Interviewer: The target is peptidyl-prolyl cis-trans isomerase C: MAKTAAALHILVKEEKLALDLLEQIKNGADFGKLAKKHSICPSGKRGGDLGEFRQGQMVPAFDKVVFSCPVLEPTGPLHTQFGYHIIKVLYRN

The starting binder is a nanobody: QLQLVESGGGLVQAGGSMRLSCAASRNIAYYLVGWHRQAPGKQRELVAKILIDYTDYADSVKGRFTISRDNTKNTVYLQMNSLKVEDTAVYYCAAQEIPDQYEYWGQGTQVTVSS

Predicted structure:
């Protein structure tokens, strides 16, 4: 079967903000509220919810993190040409 | 389905100016939108991109081209000044919902710069 995952996501342009948000999330802050406030991606309006997607659907650096990081553990910041990503994989199949 | 339609191309003399428009069928305010061009016999190349307020440009067009957006019209623009014969190409706009790698593309608009 093709592998799938569901994840929450925040993208910001500055590393300082990404590190601050990640620390807040690790300390119990609501990922979805921070995504709505800070994320510059469309998913931010949905609390960072990307829904379920197939392995290979997302940009390569993102895909590698999603299919290797611990599930339910806030991960990042991942630096790409788009900025700094914070990722929380909800499940993988 | 997101649809993109480019317009504003045509014939212009070297040194002149032209503004291209990329009209989207729905809101693209948070999409990464880029202008690309393909000259005859060459590979398509990124010219300019915009994500929210962040812009970036190819070295060959810095200082001459400006990308901007009007979110009330779901439109992204490329203002091209000091045009050179080398800028002759079909110009395409593309939009991407990061981090999804799928790109929506328009059909292109021809820009021809004559000496």
């Amino acid at each position: 079967m093709a592998k799938t995952a569901a994840a929450l996501h925040i993208l910001v342009k500055e590393e300082k903000l990404a590190l601050d948000l990640l620390e807040q999330i690790k300390n119990g802050a609501d990922f979805g509220k921070l995504a709505k406030k800070h994320s510059i991606c469309p998913s931010g309006k949905r609390g960072g919810d990307l829904g379920e997607f197939r392995q290979g659907q997302m940009v390569p650096a993102f895909d590698k993190v999603v299919f290797s990081c611990p599930v339910l553990e806030p991960t990042g910041p991942l630096h790409t040409q788009f900025g700094y990503h914070i990722i929380k994989v909800l499940y993988r199949n | 389905q997101l649809q993109l339609v480019e317009s504003g191309g045509g014939l212009v003399q070297a040194g002149g100016s032209m503004r291209l428009s990329c009209a989207a069928s729905r809101n693209i305010a948070y999409y990464l939108v880029g202008w690309h061009r393909q000259a005859p016999g060459k590979q398509r190349e990124l010219v300019a991109k915009i994500l929210i307020d962040y812009t970036d440009y190819a070295d060959s067009v810095k200082g001459r081209f400006t990308i901007s957006r009007d979110n009330t019209k779901n439109t992204v623009y490329l203002q091209m000044n000091s045009l050179k014969v080398e800028d002759t190409a079909v110009y395409y706009c593309a939009a991407q919902e990061i981090p999804d790698q799928y790109e929506y593309w328009g059909q292109g608009t021809q820009v021809t710069v004559s000496s």

Where do they meet?

Designer: Numbering each chain sequentially, with no antibody scheme, the binder's CDR3 sets I98 against target C41 and F82, and P99 among target H9, L50, M58 and F62. Binder D100 and Q101 follow the target's G56–V59 loop. CDR1 reaches target P42, K45 and F82, and CDR2 meets target K13 and I40. Every structure and change in binding here is computed, not measured.

Interviewer: With the start as the parent sequence, can you tell me how binding shifts, if at all, with Y30→L, Y54→R and I98→E?

Designer: It is predicted to shift downward. The variant has no reliable pose, so its contacts are unknown. Both tyrosines pack on the target in the parent sequence, and a charge at 98 may suit the nonpolar target residues C41 and F82 poorly.

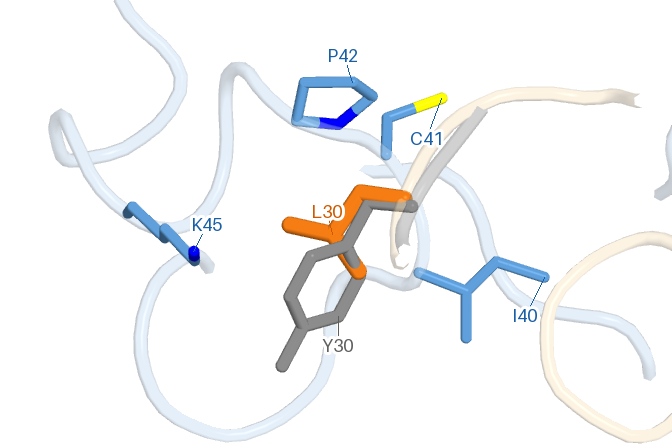
Y30→L laid onto the parent sequence's pose, with the old side chain gray, the new one orange and target I40, C41, P42 and K45 blue. The close-ups each come from a single predicted structure, whose polar contacts are dashed; some don't hold up in repeat predictions, and the text doesn't count them.

Interviewer: Sort Y54→D, D100→K and Q101→T into a bin: stronger, weaker or no change.

Designer: Weaker, by prediction. Binder D100 and Q101 originally hydrogen-bond to target Q57 and the G56 backbone. Reversing one charge and shortening its neighbor could disrupt that, though the new placement is too uncertain to tell.

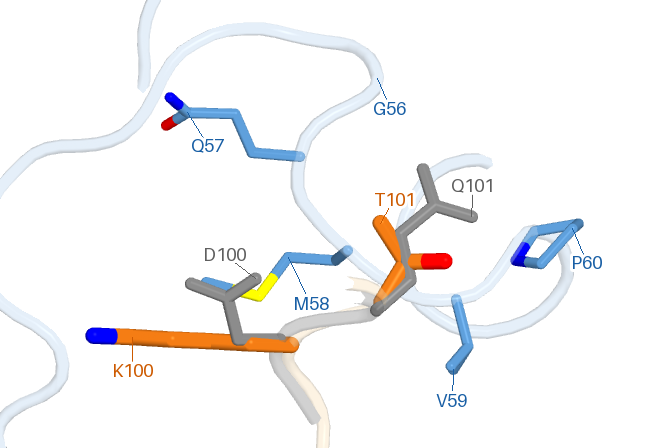
Q101→T and D100→K beside target G56 through P60.

Interviewer: Were the binder to carry L51→W, Y54→D and Q96→Y, how would it fare?

Designer: Likely worse than the parent sequence. Binder L51 and Y54 both rest on target I40, and a much bulkier group beside a short acid may spoil that hydrophobic fit. No dependable structure is available to check this.

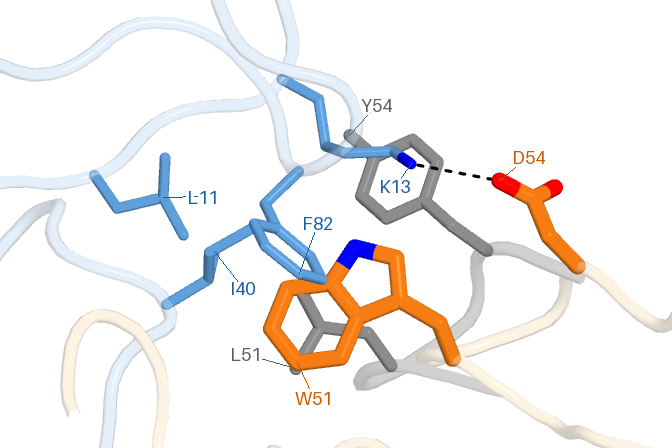
L51→W and Y54→D with target L11, K13, I40 and F82.

Interviewer: How does binding shift with L51→V, E97→W and Q101→M?

Designer: Downward in the prediction, with no settled pose. Tryptophan cannot keep E97's salt bridge to target R46, and methionine lacks the amide that Q101 offers the target's G56 backbone. Either loss could matter.

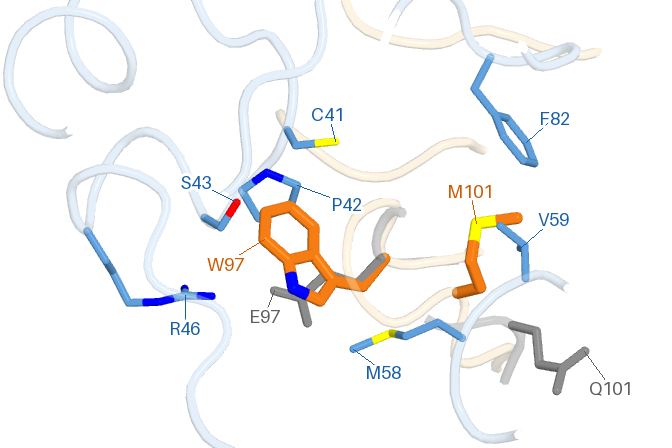
Q101→M and E97→W laid onto the parent sequence's pose, near target P42, R46, M58 and V59.

Interviewer: Which bin takes Y30→I, I98→L and Q101→T?

Designer: Predicted weaker. The mutations remove a ring from target P42 and K45, reshape the side chain against target C41 and F82, and shorten a hydrogen-bond donor. Without a trustworthy pose, I cannot say which hurts.

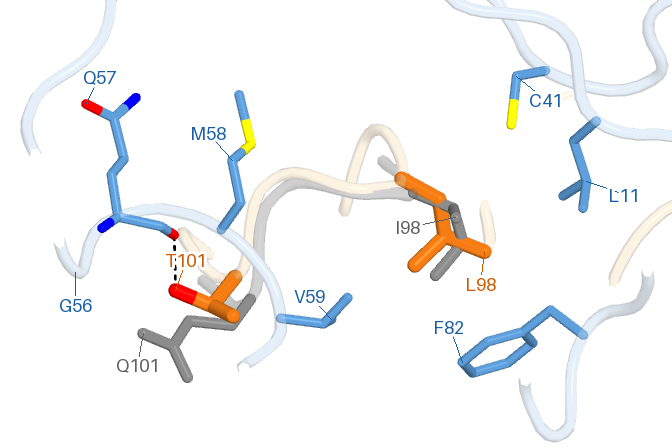
Q101→T and I98→L with target L11, C41, G56 through V59, and F82.

Interviewer: How would a variant with L32→F, Y54→W and D100→R fare?

Designer: Likely better, and it becomes the parent sequence. R100 trades a hydrogen bond with target Q57 for one with the target's L50 backbone, plausibly through its longer reach. F32 keeps target F82, while W54 keeps target K13 but leaves I40. Elsewhere, binder I98 gains target L11, and binder Q101 loses its bond to target G56 and its packing on Q57. No one mutation can take the credit.

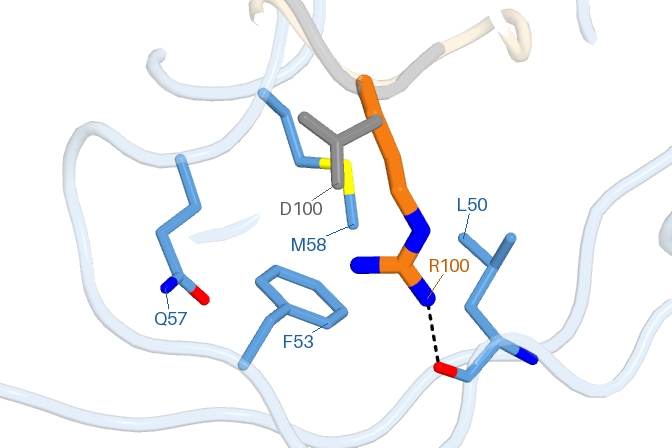
D100→R with target L50, F53, Q57 and M58.

Interviewer: Does binding shift with Y30→I, R100→Q and Q101→L?

Designer: Modelled binding falls. Q100 lacks arginine's bond to the target's L50 backbone, I30 holds target P42 but not K45, and binder Y31 and I98 lose target P42 and L11, respectively. L101 adds packing on target V59, apparently too little to compensate.

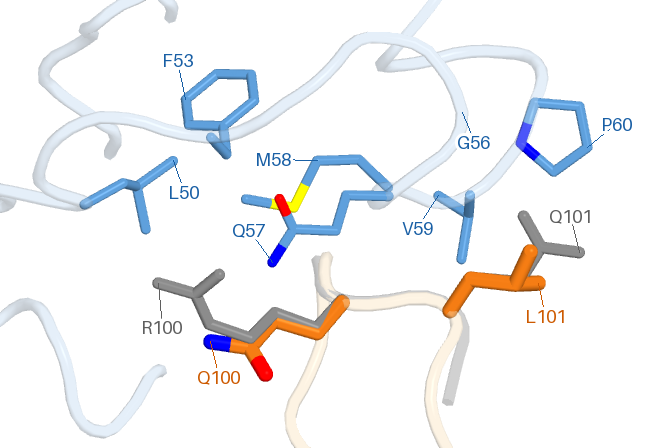
Q101→L and R100→Q with target L50, F53 and G56 through P60.

Interviewer: Stronger, weaker or unchanged for Y30→W, W54→Y and Q101→F?

Designer: Much weaker, as computed. The binder cannot be placed with confidence. Position 54 merely regains its starting residue, so I suspect the added bulk at 30, near target P42, or at 101, against target M58.

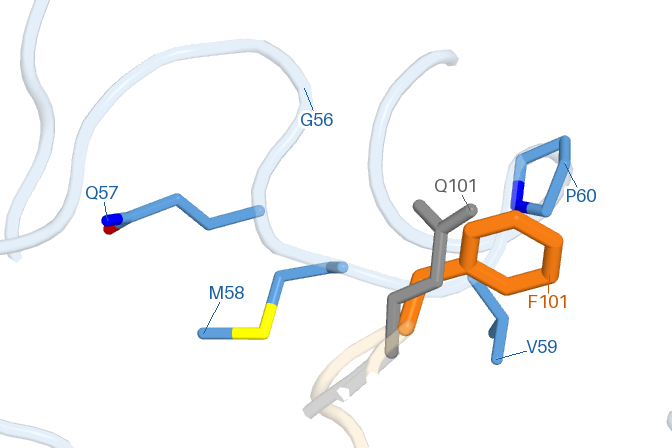
Q101→F beside target G56 through P60.

Interviewer: Suppose the binder carries Y30→H, I98→R and P99→Q. How does it compare?

Designer: Likely far worse. Binder I98 and P99 occupy a largely hydrophobic surface that includes target L11, L50, F62 and F82. Burying charged or polar groups there would cost them their contact with water, although no clear pose backs that inference.

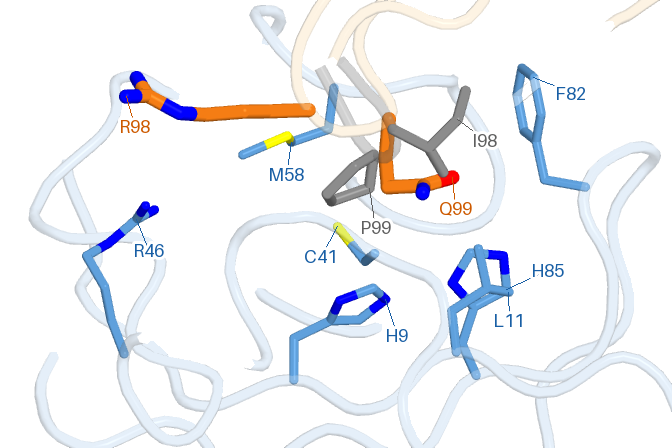
P99→Q and I98→R with target H9, L11, C41, M58 and F82.

Interviewer: Which way does binding move with F32→L, W54→Y and P99→L?

Designer: Sharply upward in the prediction, making this the parent sequence. Positions 32 and 54 return to their starting residues. L99 keeps proline's packing on target H9, L50 and F62 and its backbone bond to target V59, but leaves M58.

The surroundings also change. Binder L51 moves from target I40 to F82, binder L32 adds target Q81, and binder Q96 hydrogen-bonds to that glutamine and packs on target F82. Binder Y30 and Y31 lose target K45 and P42, respectively. Removing proline's rigid ring may let CDR3 settle differently, but the reversions may contribute too.

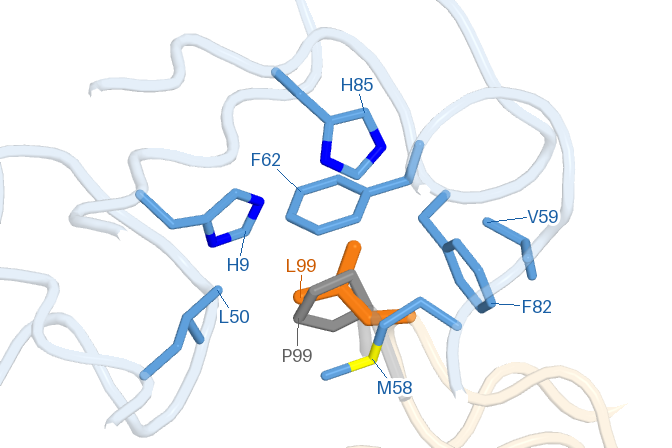
P99→L among target H9, L50, M58, V59, F62, F82 and H85.

Interviewer: Where would you sort Y54→D, L99→M and R100→K?

Designer: Among the predicted weaker binders. D54 gains a salt bridge to target K13, but M99 exchanges target L50 for H85, and K100 loses packing on target Q57. Branched leucine may fill the pocket better than flexible methionine.

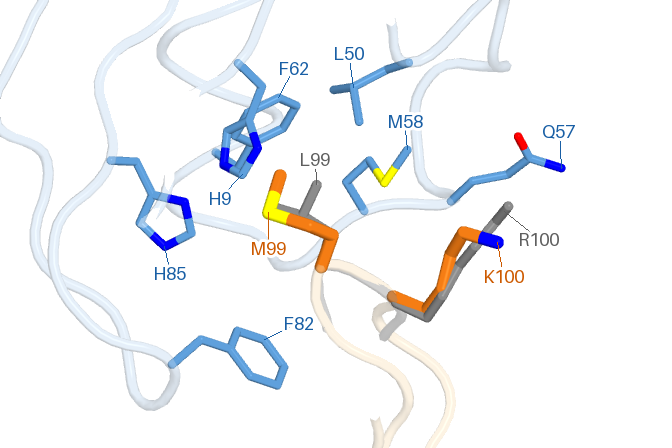
L99→M and R100→K with target H9, L50, Q57, M58, F62 and H85.

Interviewer: How would the binder do with L32→N, I52→T and Y54→Q?

Designer: Likely far worse. These positions pack on target Q81 and F82, I40, and K13, respectively. Making all three more polar probably weakens the packing that flanks CDR3, though the resulting arrangement is unresolved.

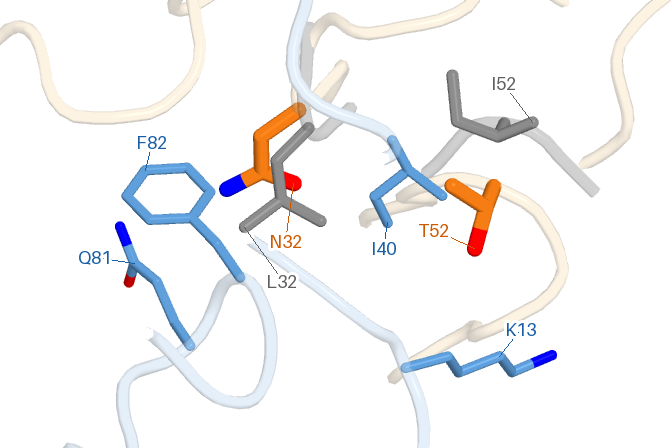
L32→N and I52→T with target K13, I40, Q81 and F82.

Interviewer: Is there any shift with Y54→D, D56→T and R100→L?

Designer: Essentially none is predicted, so the parent sequence stays. D54 again pairs with target K13, binder position 56 has no lasting contact either way, and L100 keeps target M58 while losing Q57. Unless the effects cancel, neither the ring at 54 nor the charge at 100 is essential here.

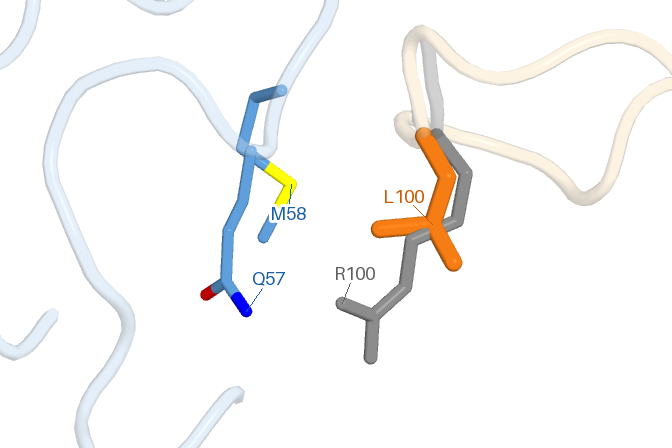
R100→L with target Q57 and M58.

Interviewer: How do you classify L51→F, I98→P and Q101→R?

Designer: As much weaker in the model. P98 retains target F82 but loses L11 and C41, and binder I52 loses target I40. F51 adds target L11 and I40, while R101 trades packing on target P60 for a backbone bond with Q57. Proline may both underfill the site and constrain the loop.

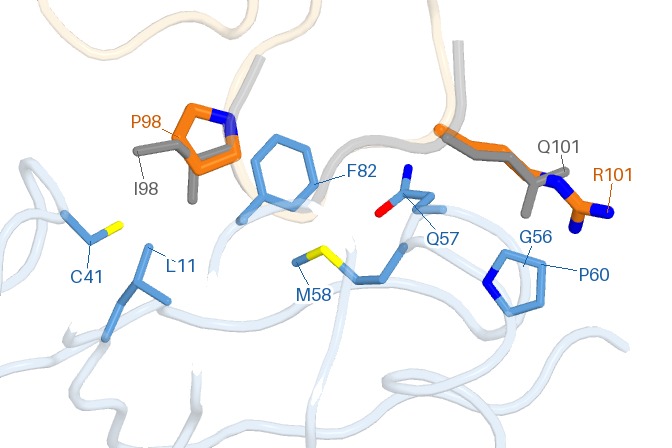
Q101→R and I98→P with target L11, C41, Q57, P60 and F82.

Interviewer: With Y54→L, E97→T and L99→F, how would it stand against the parent sequence?

Designer: Likely far below it, and no convincing pose emerges. Binder E97 only grazes target F82 by now, whereas L99 sits among target H9, L50 and F62. Phenylalanine may be too large for that space.

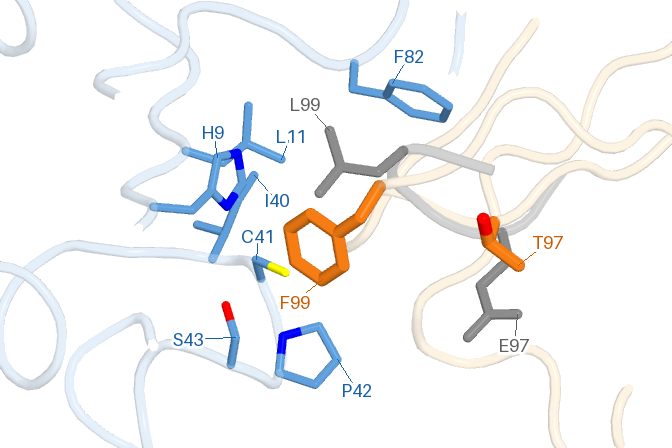
L99→F and E97→T laid onto the parent sequence's pose, near target H9, L11, C41, P42 and F82.

Interviewer: What happens to binding with L51→F, I52→L and I98→M?

Designer: It is predicted to drop steeply. Yet F51 adds target L11, L52 keeps target I40, and M98 retains isoleucine's partners while adding target P42. The contacts do not explain this result.

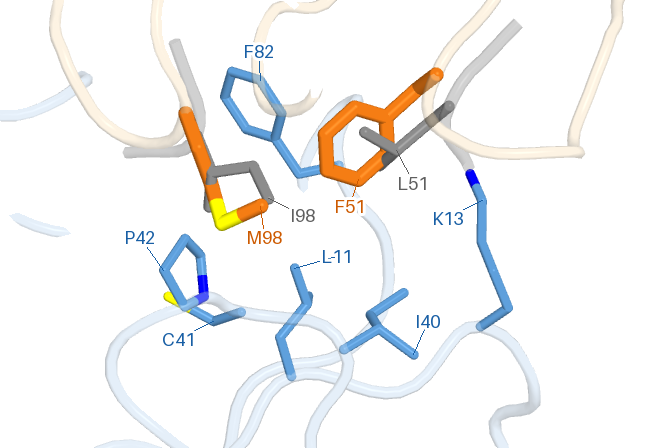
I98→M and L51→F with target L11, I40, C41, P42 and F82.

Interviewer: Which bin for K49→T, I52→V and Q101→R?

Designer: Predicted stronger, and it becomes the parent sequence. R101 keeps packing on target P60, donates hydrogen bonds to the target's G56 and M58 backbone, and pairs its own backbone with target Q57. Arginine's guanidinium suits such exposed carbonyls. T49 gives up a glancing contact with target Q81, and V52 only brushes target I40. The new bonds are a plausible cause, but Q101→R also appears in the losing variant with L51→F and I98→P, so it guarantees nothing.

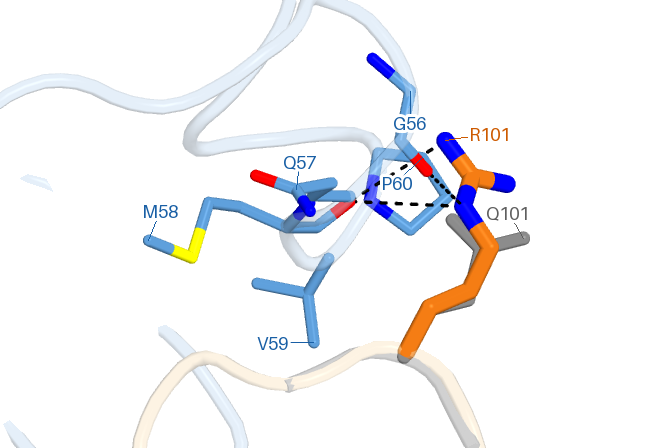
Q101→R beside target G56 through P60.

Interviewer: Were it to carry Y30→L, I98→P and L99→F, how would it fare?

Designer: Likely far worse. Its position on the target is uncertain, but it replaces both aliphatic residues covering target L11, C41, L50 and F62. Proline at 98 and phenylalanine at 99 each recur from earlier steep losses, which suggests poor fits.

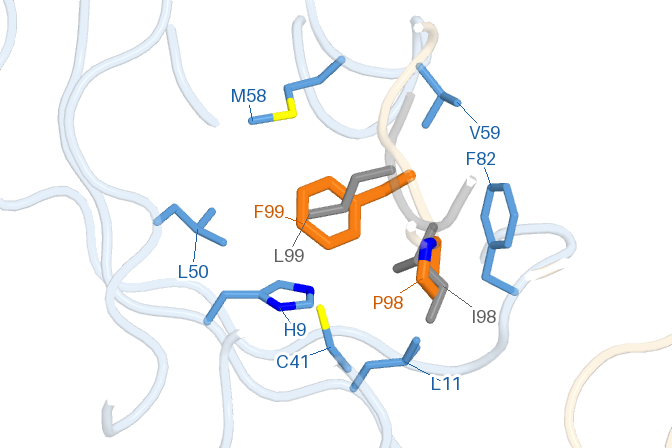
L99→F and I98→P with target H9, L11, C41, L50, V59 and F82.

Interviewer: How does binding respond to Y54→D, I98→H and R101→P?

Designer: It is expected to fall a long way, with no credible pose. Proline has neither arginine's side-chain donors nor a backbone NH to offer the target's G56–M58 stretch, and histidine brings polarity to target L11, C41 and F82. Both seem likelier causes than Y54→D, which also occurs in a neutral variant.

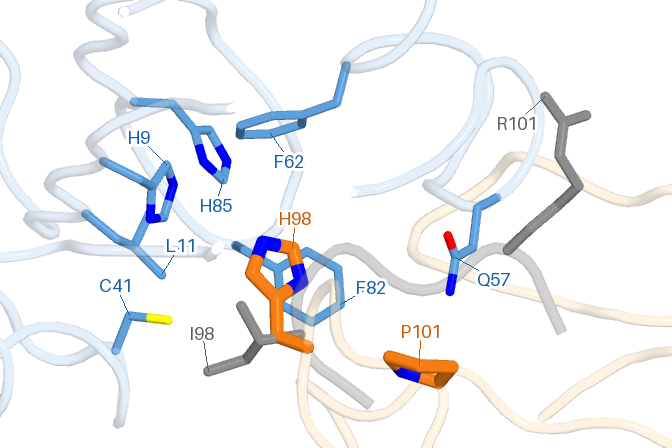
I98→H and R101→P with target H9, L11, C41, Q57 and F82.

Interviewer: Which design comes out best overall?

Designer: The one carrying K49→T, I52→V, P99→L, D100→R and Q101→R, predicted to bind far better than the start and with a confidently modelled interface: QLQLVESGGGLVQAGGSMRLSCAASRNIAYYLVGWHRQAPGKQRELVATILVDYTDYADSVKGRFTISRDNTKNTVYLQMNSLKVEDTAVYYCAAQEILRRYEYWGQGTQVTVSS

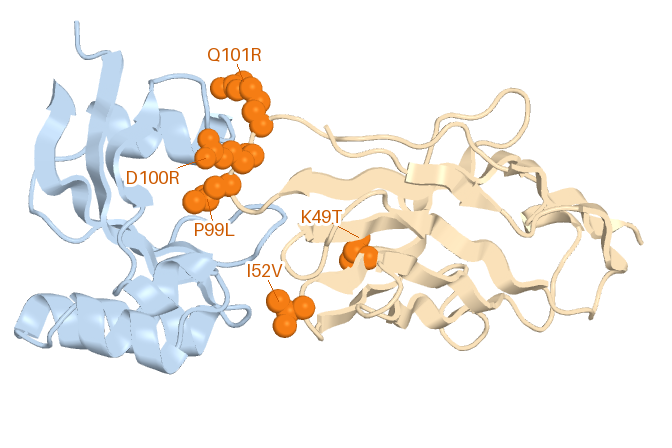
The final complex, with the target pale blue, the binder pale orange and side chains that differ from the start as orange spheres.

Interviewer: What does this target want from a binder?

Designer: The predictions favor two branched aliphatic residues in CDR3: isoleucine at 98 against target L11, C41 and F82, and leucine at 99 against target H9, L50 and F62, its backbone bonded to target V59. Position 100 covers target M58, where arginine or leucine appears acceptable, and arginine at 101 bonds to the backbone of the target's G56–M58 stretch.

Around that core, they favor binder L32 and Q96 on target Q81 and F82, binder L51 on target I40 and F82, binder Y30 on target P42, and binder Y54 on target K13 and I40.

They disfavor replacing I98, even conservatively, putting phenylalanine or glutamine at 99, enlarging 51, placing proline at 101, or making the flanking positions polar together. Since the mutations come in groups, each of these preferences is an inference.